# Shaping an antibody interface against a heavy-metal-associated domain

The target was a heavy-metal-associated domain protein from Clostridium: MKTKITVNGMSCMHCVNHVKECLSEFENVKSVEVDLDSKTAIVESEDKLDQDKVKTALDDYGYEAVAFEEI

The starting binder was an antibody Fv, made of heavy-chain and light-chain variable domains: VH: QVQLVESGGGVVQPGRSLRLSCAASGFTFSSYFMHWVRQAPGKGLEWVAVILRYGSKKYYTDSVKGRFTISRDNSKNTLYLQMNTLRAEDTAVYYCARGDIIKGYGYSIYFDVWGKGTTVTVSS VL: DIQMTQSPSSLSASVGDRVTITCRASQSDIDALNWYQQKPGKAPKLLIYAASSLHSGVPSRFSGSGSGTDFTLTISSLQPEDFATYYCQQATFSSTTFGGGTKVEIK

Here is the predicted structure of the unmutated complex.
């Protein structure tokens, strides 16, 4: 399944890479695509993401997940 | 008033351990990256370690990897450095420093608050 | 790791002089460079962040400039209280490198 996450705090390609690395560390995640222009990450996972754990992991880096949308 | 106060420095023999503490006050501790920076006598500044806001990631300079552990307790507003297998070259003043993201530079930081430092001397 | 080459390592100047300190990074992939002042026996203080932004409470005689790999700290009119060592720094949440320092002595 795919989830679109709106992420605040991404301002350059280094931020994109860190968000991608952060989200890819979740065991149920198969792939992560991050788009700097739209400030979004598209996460493909085996099952539904734990939104609170994702928020906490991104916040540890100083990024904010503000929306989750299943697509 | 924003303040960082280090403690736990002392004189120890090589191969021994020491634990440093840094007490934070006057700000929301859990909102900041925390760092250790050291300065050997008569030398420049050397970054030692960083811990992210909730401690899920920690990074170290190469010379301390495997020997030092940075940690934090956000409920006590305290940063720690566990220093194991100390060597003479670890002799320095150790500063804790508060790091924050530079607005508009999503991964770059500055150190805007520093403690007074605590002295670690490693000698036989 | 990024190497930071700071020059000069020391200088002597008179009150009122214009002082320029330079810092060169080995790579240009970090966008922000910071400057710190350290007086003897004291902790460093932030002067300049993001190459040119003046930190709160820092006198306007301090300025920073540069981009890419070459950065400059300027003191437009040196004062007696500016006797200190100055450090440049590039820092991210995963990596930090300081320059070797520039000791400023007043004649």
């Amino acid at each position: 399944m795919k989830t679109k996450i709106t992420v605040n705090g991404m301002s350059c390609m280094h931020c994109v890479n860190h968000v991608k690395e952060c989200l890819s560390e979740f065991e149920n995640v198969k792939s992560v695509e991050v788009d700097l222009d739209s400030k979004t990450a598209i996460v493909e996972s085996e099952d539904k993401l734990d939104q609170d754990k994702v928020k906490t992991a991104l916040d540890d880096y100083g990024y904010e997940a503000v929306a989750f949308e299943e697509i | 008033q924003v303040q960082l106060v280090e403690s736990g420095g002392g004189v120890v023999q090589p191969g021994r351990s020491l634990r440093l503490s840094c007490a934070a006050s006057g700000f929301t501790f859990s909102s900041y990256f925390m760092h250790w920076v050291r300065q050997a006598p008569g030398k420049g500044l050397e970054w030692v370690a960083v811990i992210l806001r909730y401690g899920s990631k920690k990074y170290y300079t190469d010379s301390v990897k495997g020997r030092f552990t940075i940690s934090r307790d956000n409920s006590k507003n305290t940063l720690y450095l566990q220093m194991n297998t100390l060597r003479a070259e670890d002799t320095a003043v150790y500063y804790c420093a508060r790091g924050d993201i530079i607005k508009g530079y999503g991964y770059s930081i500055y150190f805007d608050v520093w403690g007074k430092g605590t002295t670690v001397t490693v000698s036989s | 790791d990024i190497q930071m080459t700071q020059s000069p390592s020391s200088l002597s100047a008179s009150v009122g002089d214009r002082v320029t300190i330079t810092c060169r990074a080995s790579q240009s992939d970090i966008d922000a460079l910071n400057w710190y002042q350290q007086k003897p026996g004291k902790a460093p203080k932030l002067l300049i962040y993001a190459a040119s932004s003046l930190h709160s409470g820092v006198p306007s005689r301090f300025s920073g400039s540069g981009s890419g790999t070459d950065f400059t700290l300027t003191i437009s009119s040196l004062q007696p209280e500016d006797f200190a060592t100055y450090y440049c720094q590039q820092a991210t949440f995963s990596s930090t490198t300081f320059g070797g320092g520039t000791k400023v002595e007043i004649k």

Residues are numbered sequentially along each chain, not by an antibody scheme. All structures were modeled, so every effect on binding is a prediction rather than a measurement.

The target site had two neighboring patches. One, around Asp59, Asp60 and Tyr61, with Glu25 nearby, was acidic and aromatic and faced the second heavy-chain binding loop, CDR-H2. The other, around Ser11, Cys12, His14, Cys15 and His18, faced the third loop of each chain, CDR-H3 and CDR-L3. Each variant was made from, and compared with, the best design so far, called the baseline.

## The heavy-chain loops and their neighbors

Heavy-chain F33Y with Y107I was predicted to bind more weakly. In the baseline, heavy-chain Phe33 rested on target Tyr61, while heavy-chain Tyr107 lay against target Cys12, His14 and His18 and hydrogen-bonded to His14. The variant could not be placed reliably on the target. Either the added hydroxyl or the lost ring may have disturbed the fit, and neither change was kept.

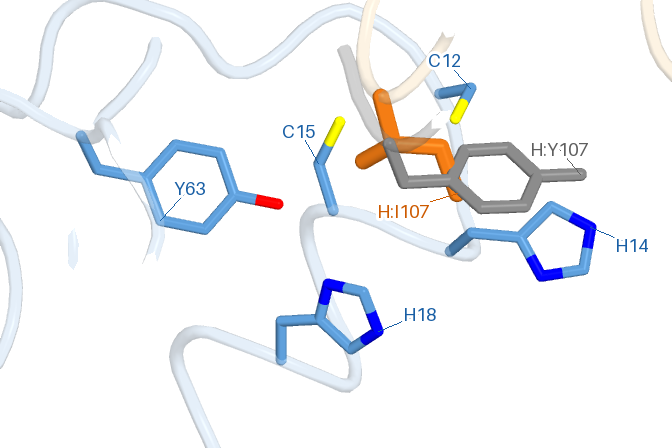
Heavy-chain Y107I is shown near target Cys12, His14 and His18, with the old side chain gray, the new one orange and target residues blue. In every panel, a dashed line is a polar contact in that particular model; the text counts only contacts that most of the models share.

Heavy-chain I101L with Y107F left predicted binding about the same. Leucine touched target Gly62 as isoleucine had. Phenylalanine stayed against target Cys12 and His14, exchanged His18 for Cys15 and lacked the hydrogen bond to His14, suggesting that the tyrosine hydroxyl contributed little. The starting design remained the baseline.

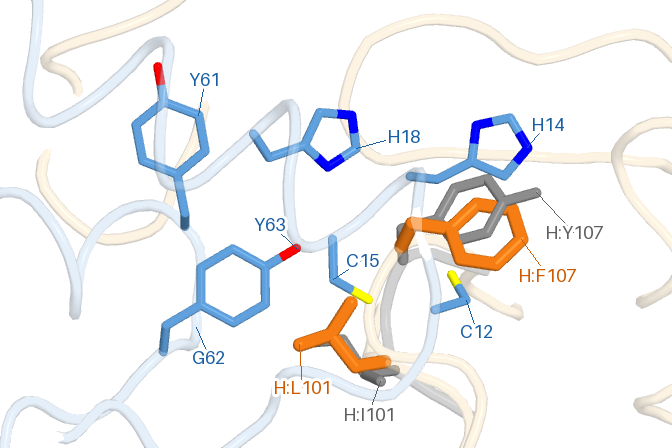
Heavy-chain Y107F and I101L are shown with target Cys12, His14, Cys15 and Gly62.

Combining heavy-chain R53I with light-chain D29S was predicted to destabilize the complex. The arginine had formed a salt bridge with target Asp59 and a hydrogen bond to its backbone, whereas the light-chain aspartate only grazed target His14. No dependable model of the complex emerged, but losing a positive charge beside the acidic patch was a plausible cost. The pair was dropped.

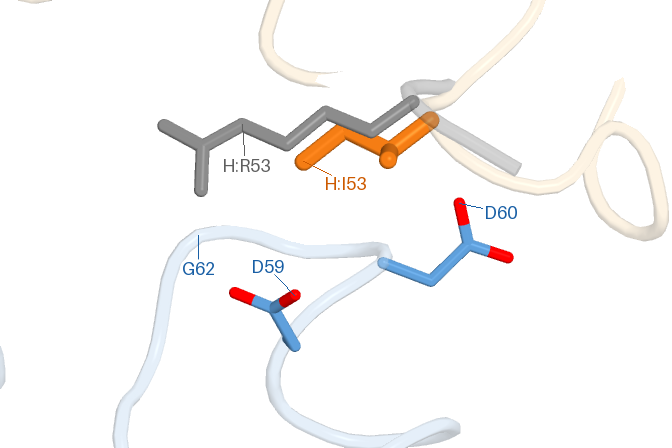
Heavy-chain R53I is overlaid on the baseline pose beside target Asp59 and Asp60.

With heavy-chain S56T and Y107R, predicted binding was weaker, and the baseline stood. The serine had hydrogen-bonded to target Asp60. Threonine retained a hydroxyl but added a branch, while arginine replaced the ring beside the target histidines with a long, positive side chain. The variant's position was too uncertain to show which mattered.

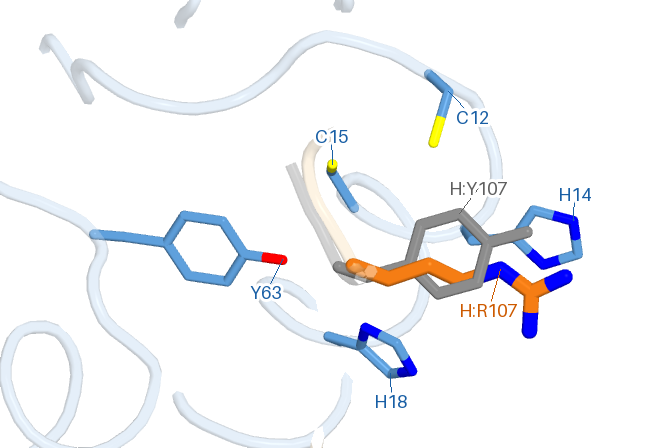
Heavy-chain Y107R appears among target Cys12, His14, Cys15 and His18.

The variant carrying heavy-chain L52W and Y105D was predicted to bind worse and was set aside. The leucine had fitted against target Asp60 and Tyr61, while the tyrosine scarcely reached target Ser11. Tryptophan may have been too bulky, although there was no trustworthy bound structure to confirm this.

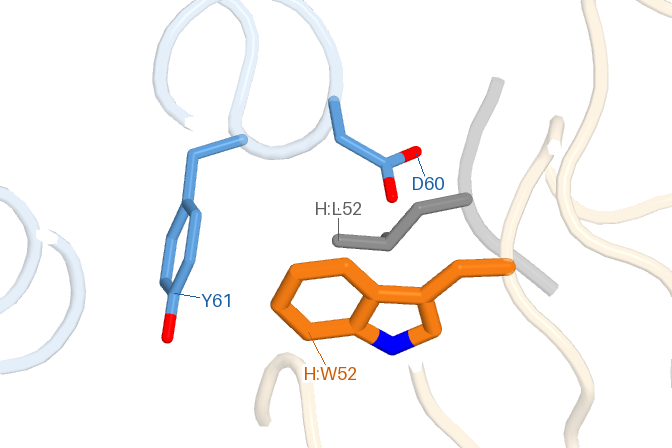
Heavy-chain L52W is shown beside target Asp60 and Tyr61.

Heavy-chain R53F with light-chain F93W was predicted to bind more weakly, and neither was retained. The first change removed the charge that paired with target Asp59, and the second enlarged a ring seated on target His18 and Tyr61. The new contacts were unresolved, but both replacements of heavy-chain Arg53 were consistent with a useful salt bridge.

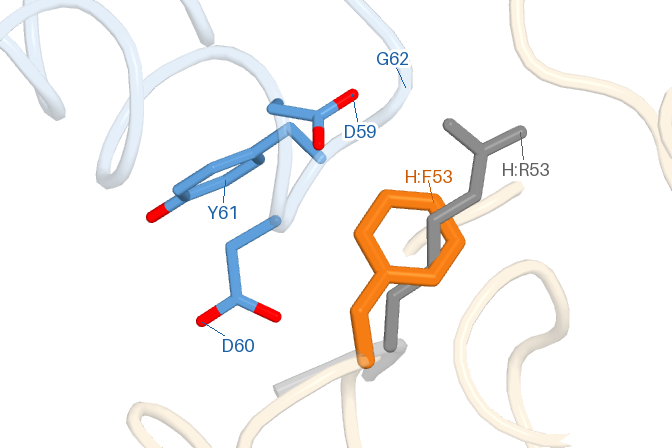
Heavy-chain R53F is superimposed on the baseline pose near target Asp59, Asp60 and Tyr61.

Together, heavy-chain K57V and G106F were predicted to destabilize the complex. The lysine had paired with target Glu25 and leaned on Tyr61, and the glycine backbone had hydrogen-bonded to target Ser11. Valine offered no polar group, and phenylalanine may have crowded the loop, though the model settled on no clear arrangement. The baseline was unchanged.

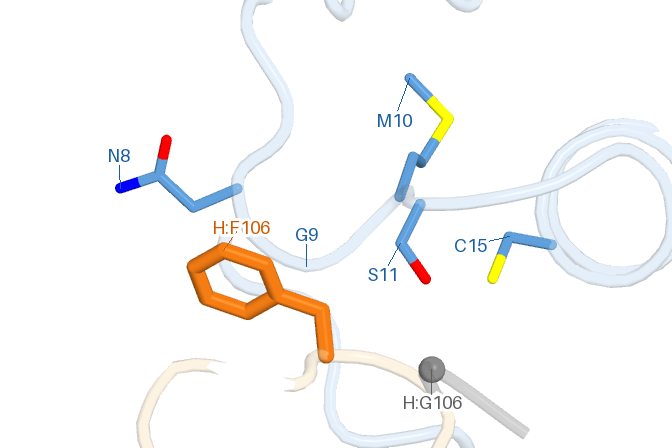
Heavy-chain G106F is shown with target Gly9, Met10, Ser11 and Cys15.

For heavy-chain F33I with S56N, predicted binding was weaker, so both were discarded. Isoleucine removed the aromatic face that had met target Tyr61, and asparagine altered the reach of the polar group facing target Asp60. Without a reliable placement, the cause stayed open.

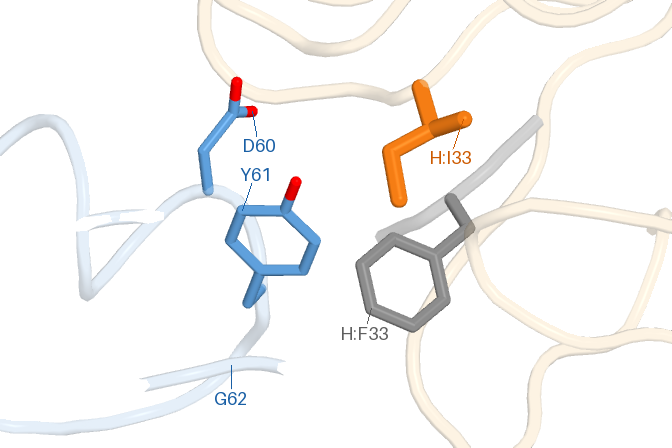
Heavy-chain F33I appears next to target Asp60, Tyr61 and Gly62.

## CDR-L3 and the target histidines

Light-chain T92W with S94D was predicted to bind much more tightly. Neither original residue had made steady contact with the target. Now light-chain Trp92 lay against target His14, and light-chain Asp94 hydrogen-bonded to target His18, although light-chain Phe93 lost contact with target Tyr61. Histidine has both a flat face for packing and ring nitrogens for hydrogen bonding, which may explain why an aromatic ring and a carboxylate suited this patch. Both changes entered the baseline, their separate contributions unknown.

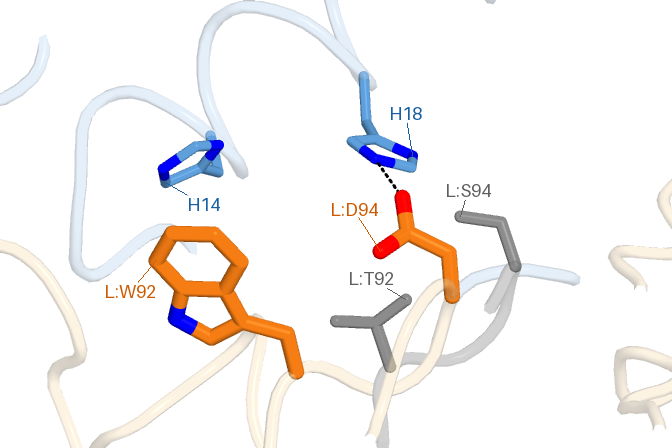
Light-chain T92W and S94D are shown with target His14 and His18.

Light-chain D31G with F93I was predicted to bind far worse than this new baseline and was not kept. The aspartate had only brushed target Ser11 and Cys12, while the phenylalanine had rested on target His18. The variant had no convincing bound position. Losing the ring may have cost packing, and glycine may have loosened CDR-L1.

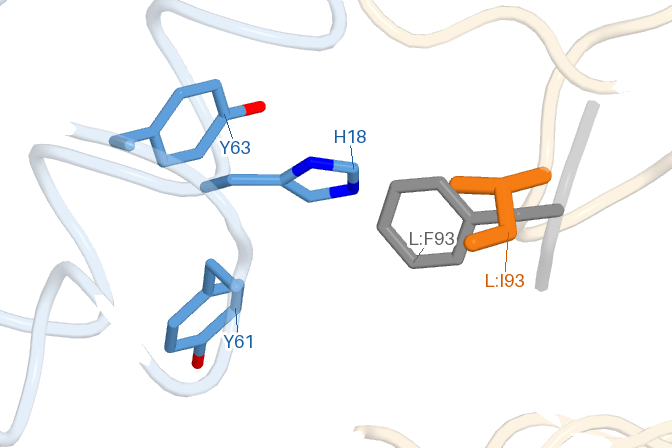
Light-chain F93I is shown near target His18, Tyr61 and Tyr63.

## CDR-H3 and the cysteine patch

Heavy-chain G106S with Y107D was predicted to stabilize the complex, and the variant became the baseline. Glycine had bonded to target Ser11 and Tyr63 through its backbone alone. Serine kept the Ser11 bond, added hydrogen bonds to the target Gly9 and Ser11 backbones and the Ser11 side chain, and touched Cys15.

Where tyrosine had covered target Cys12, His14 and His18, aspartate hydrogen-bonded to His14, Tyr63 and the Cys15 backbone while packing against His14 and Cys15. Light-chain Phe93 also regained target Tyr61, and light-chain Asp94 gained a bond to target His14. Short polar side chains apparently reached groups that the earlier pair had left unused.

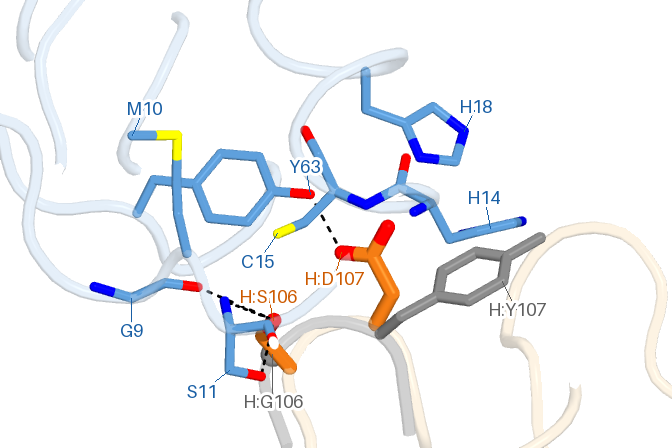
Heavy-chain Y107D and G106S are shown among target Gly9, Ser11, His14, Cys15 and Tyr63.

With heavy-chain S106K and light-chain W92N, predicted binding was much weaker. Lysine lay against target Gly9 and Tyr63 without any of serine's hydrogen bonds. Asparagine still touched target His14, but offered less surface than tryptophan. Elsewhere, heavy-chain Tyr54 lost its packing against target Thr56, and a new salt bridge from heavy-chain Lys57 to target Glu21 evidently did not compensate. The baseline was retained.

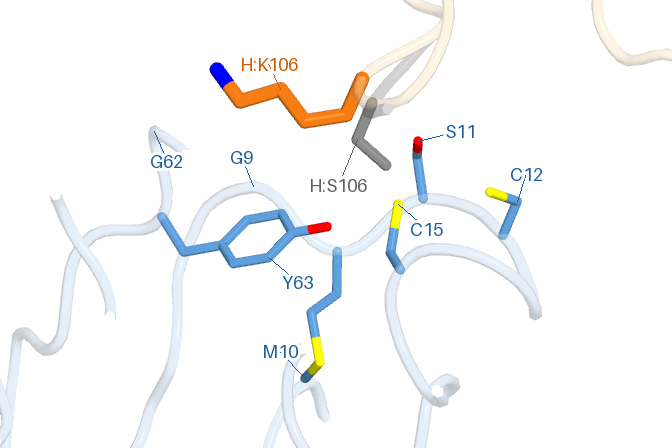
Heavy-chain S106K appears beside target Gly9, Ser11, Cys15 and Tyr63.

## CDR-H2 and the acidic patch

The variant with heavy-chain S56I and K57H was predicted to bind better. Isoleucine gave up serine's side-chain hydrogen bond to target Asp60, but kept the backbone bond and packed against Thr56 and Asp60. Histidine replaced the salt bridge to target Glu25 with hydrogen bonds to Glu25 and Asp60, and stayed against Tyr61.

Nearby, the heavy-chain Gly55 backbone gained a bond to target Asp60, and heavy-chain Tyr59 bonded to target Tyr61, although heavy-chain Ser106 lost its bond to target Gly9. The benefit may have come from a closer fit of the whole CDR-H2 loop. Both changes were carried forward.

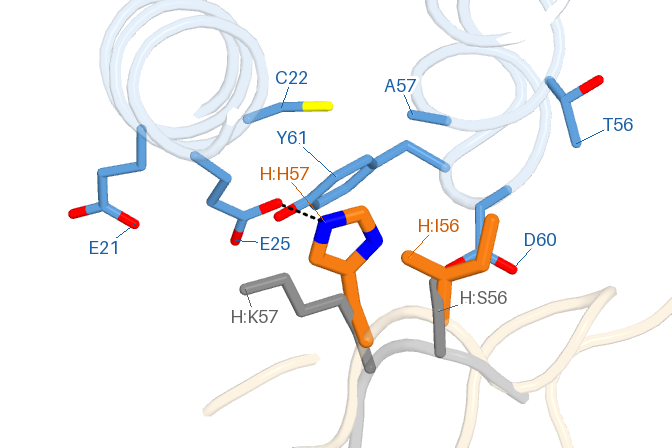
Heavy-chain K57H and S56I are shown with target Glu25, Thr56, Asp60 and Tyr61.

Heavy-chain L52V with Y59G was predicted to destabilize the complex severely and was rejected. Valine shortened the side chain that had met target Asp60 and Tyr61, and glycine removed the one bonded to Tyr61. The new contacts could not be established, but reduced support around that target ring was a reasonable explanation.

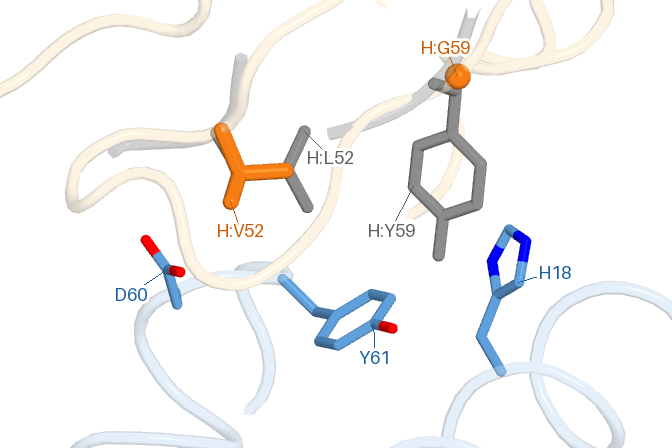
Heavy-chain L52V and Y59G are shown near target His18, Asp60 and Tyr61.

## CDR-H3 beside target Ser11 and Tyr63

Heavy-chain S106G with D107L was predicted to bind more weakly, leaving the baseline in place. Glycine only skimmed target Ser11, Cys12 and Cys15. Leucine rested on target Tyr61 and Tyr63 but could not reproduce aspartate's hydrogen bonds to His14, His18, Tyr63 and the Cys15 backbone. Contacts also disappeared between heavy-chain Tyr54 and target Thr56, light-chain Trp92 and target Cys12, and light-chain Asp94 and target His14. Hydrophobic packing seemed a poor substitute for the polar network.

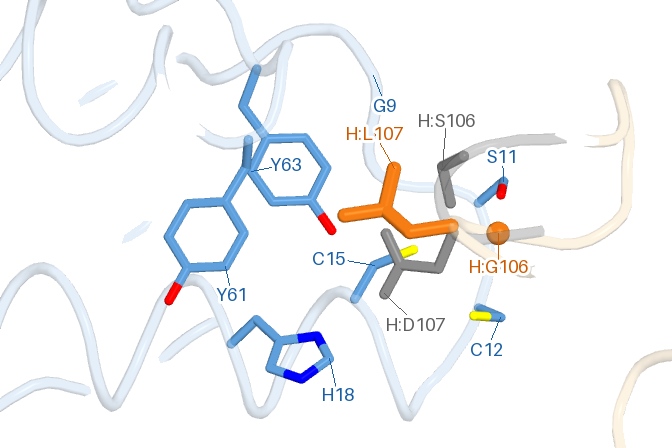
Heavy-chain D107L and S106G appear with target Ser11, Cys15, Tyr61 and Tyr63.

## The whole interface

The best design combined heavy-chain S56I, K57H, G106S and Y107D with light-chain T92W and S94D. It had a confidently modeled interface and was predicted to bind far more tightly than the starting Fv.

Its sequence was: VH: QVQLVESGGGVVQPGRSLRLSCAASGFTFSSYFMHWVRQAPGKGLEWVAVILRYGIHKYYTDSVKGRFTISRDNSKNTLYLQMNTLRAEDTAVYYCARGDIIKGYSDSIYFDVWGKGTTVTVSS VL: DIQMTQSPSSLSASVGDRVTITCRASQSDIDALNWYQQKPGKAPKLLIYAASSLHSGVPSRFSGSGSGTDFTLTISSLQPEDFATYYCQQAWFDSTTFGGGTKVEIK

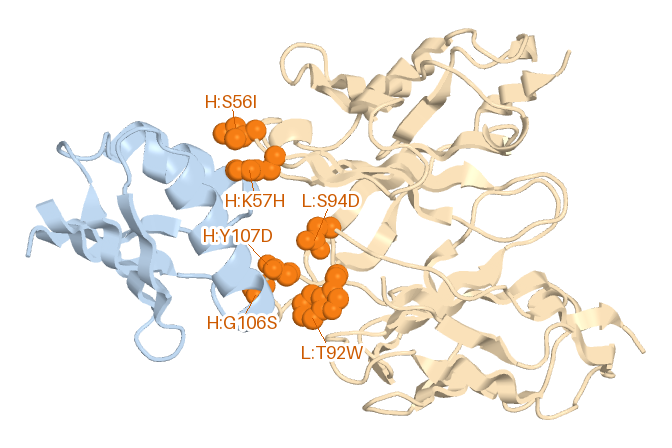
The final complex is shown with the target pale blue, the binder pale orange and the side chains that differ from the start as orange spheres.

Because changes came in pairs, preferences at single positions remained inferences. At the target's acidic patch, the predictions favored heavy-chain Arg53 for a positive charge beside Asp59, Ile56 for packing, and His57 for hydrogen bonds to Glu25 and Asp60. Heavy-chain Tyr54 and the CDR-H2 backbone completed that network, while heavy-chain Phe33, Leu52 and Tyr59 supplied a ring, a medium aliphatic side chain and a hydroxyl around target Tyr61.

At the cysteine and histidine patch, the predictions favored short hydrogen-bonding side chains, heavy-chain Ser106 and Asp107, alongside aromatic light-chain Trp92 and Phe93 and acidic Asp94. They disfavored variants with a hydrophobic residue at heavy-chain position 53, a larger or smaller one at 52, a bulky one at 106, or an aliphatic or positive one at 107, as well as those that stripped away the rings around target Tyr61 or in CDR-L3.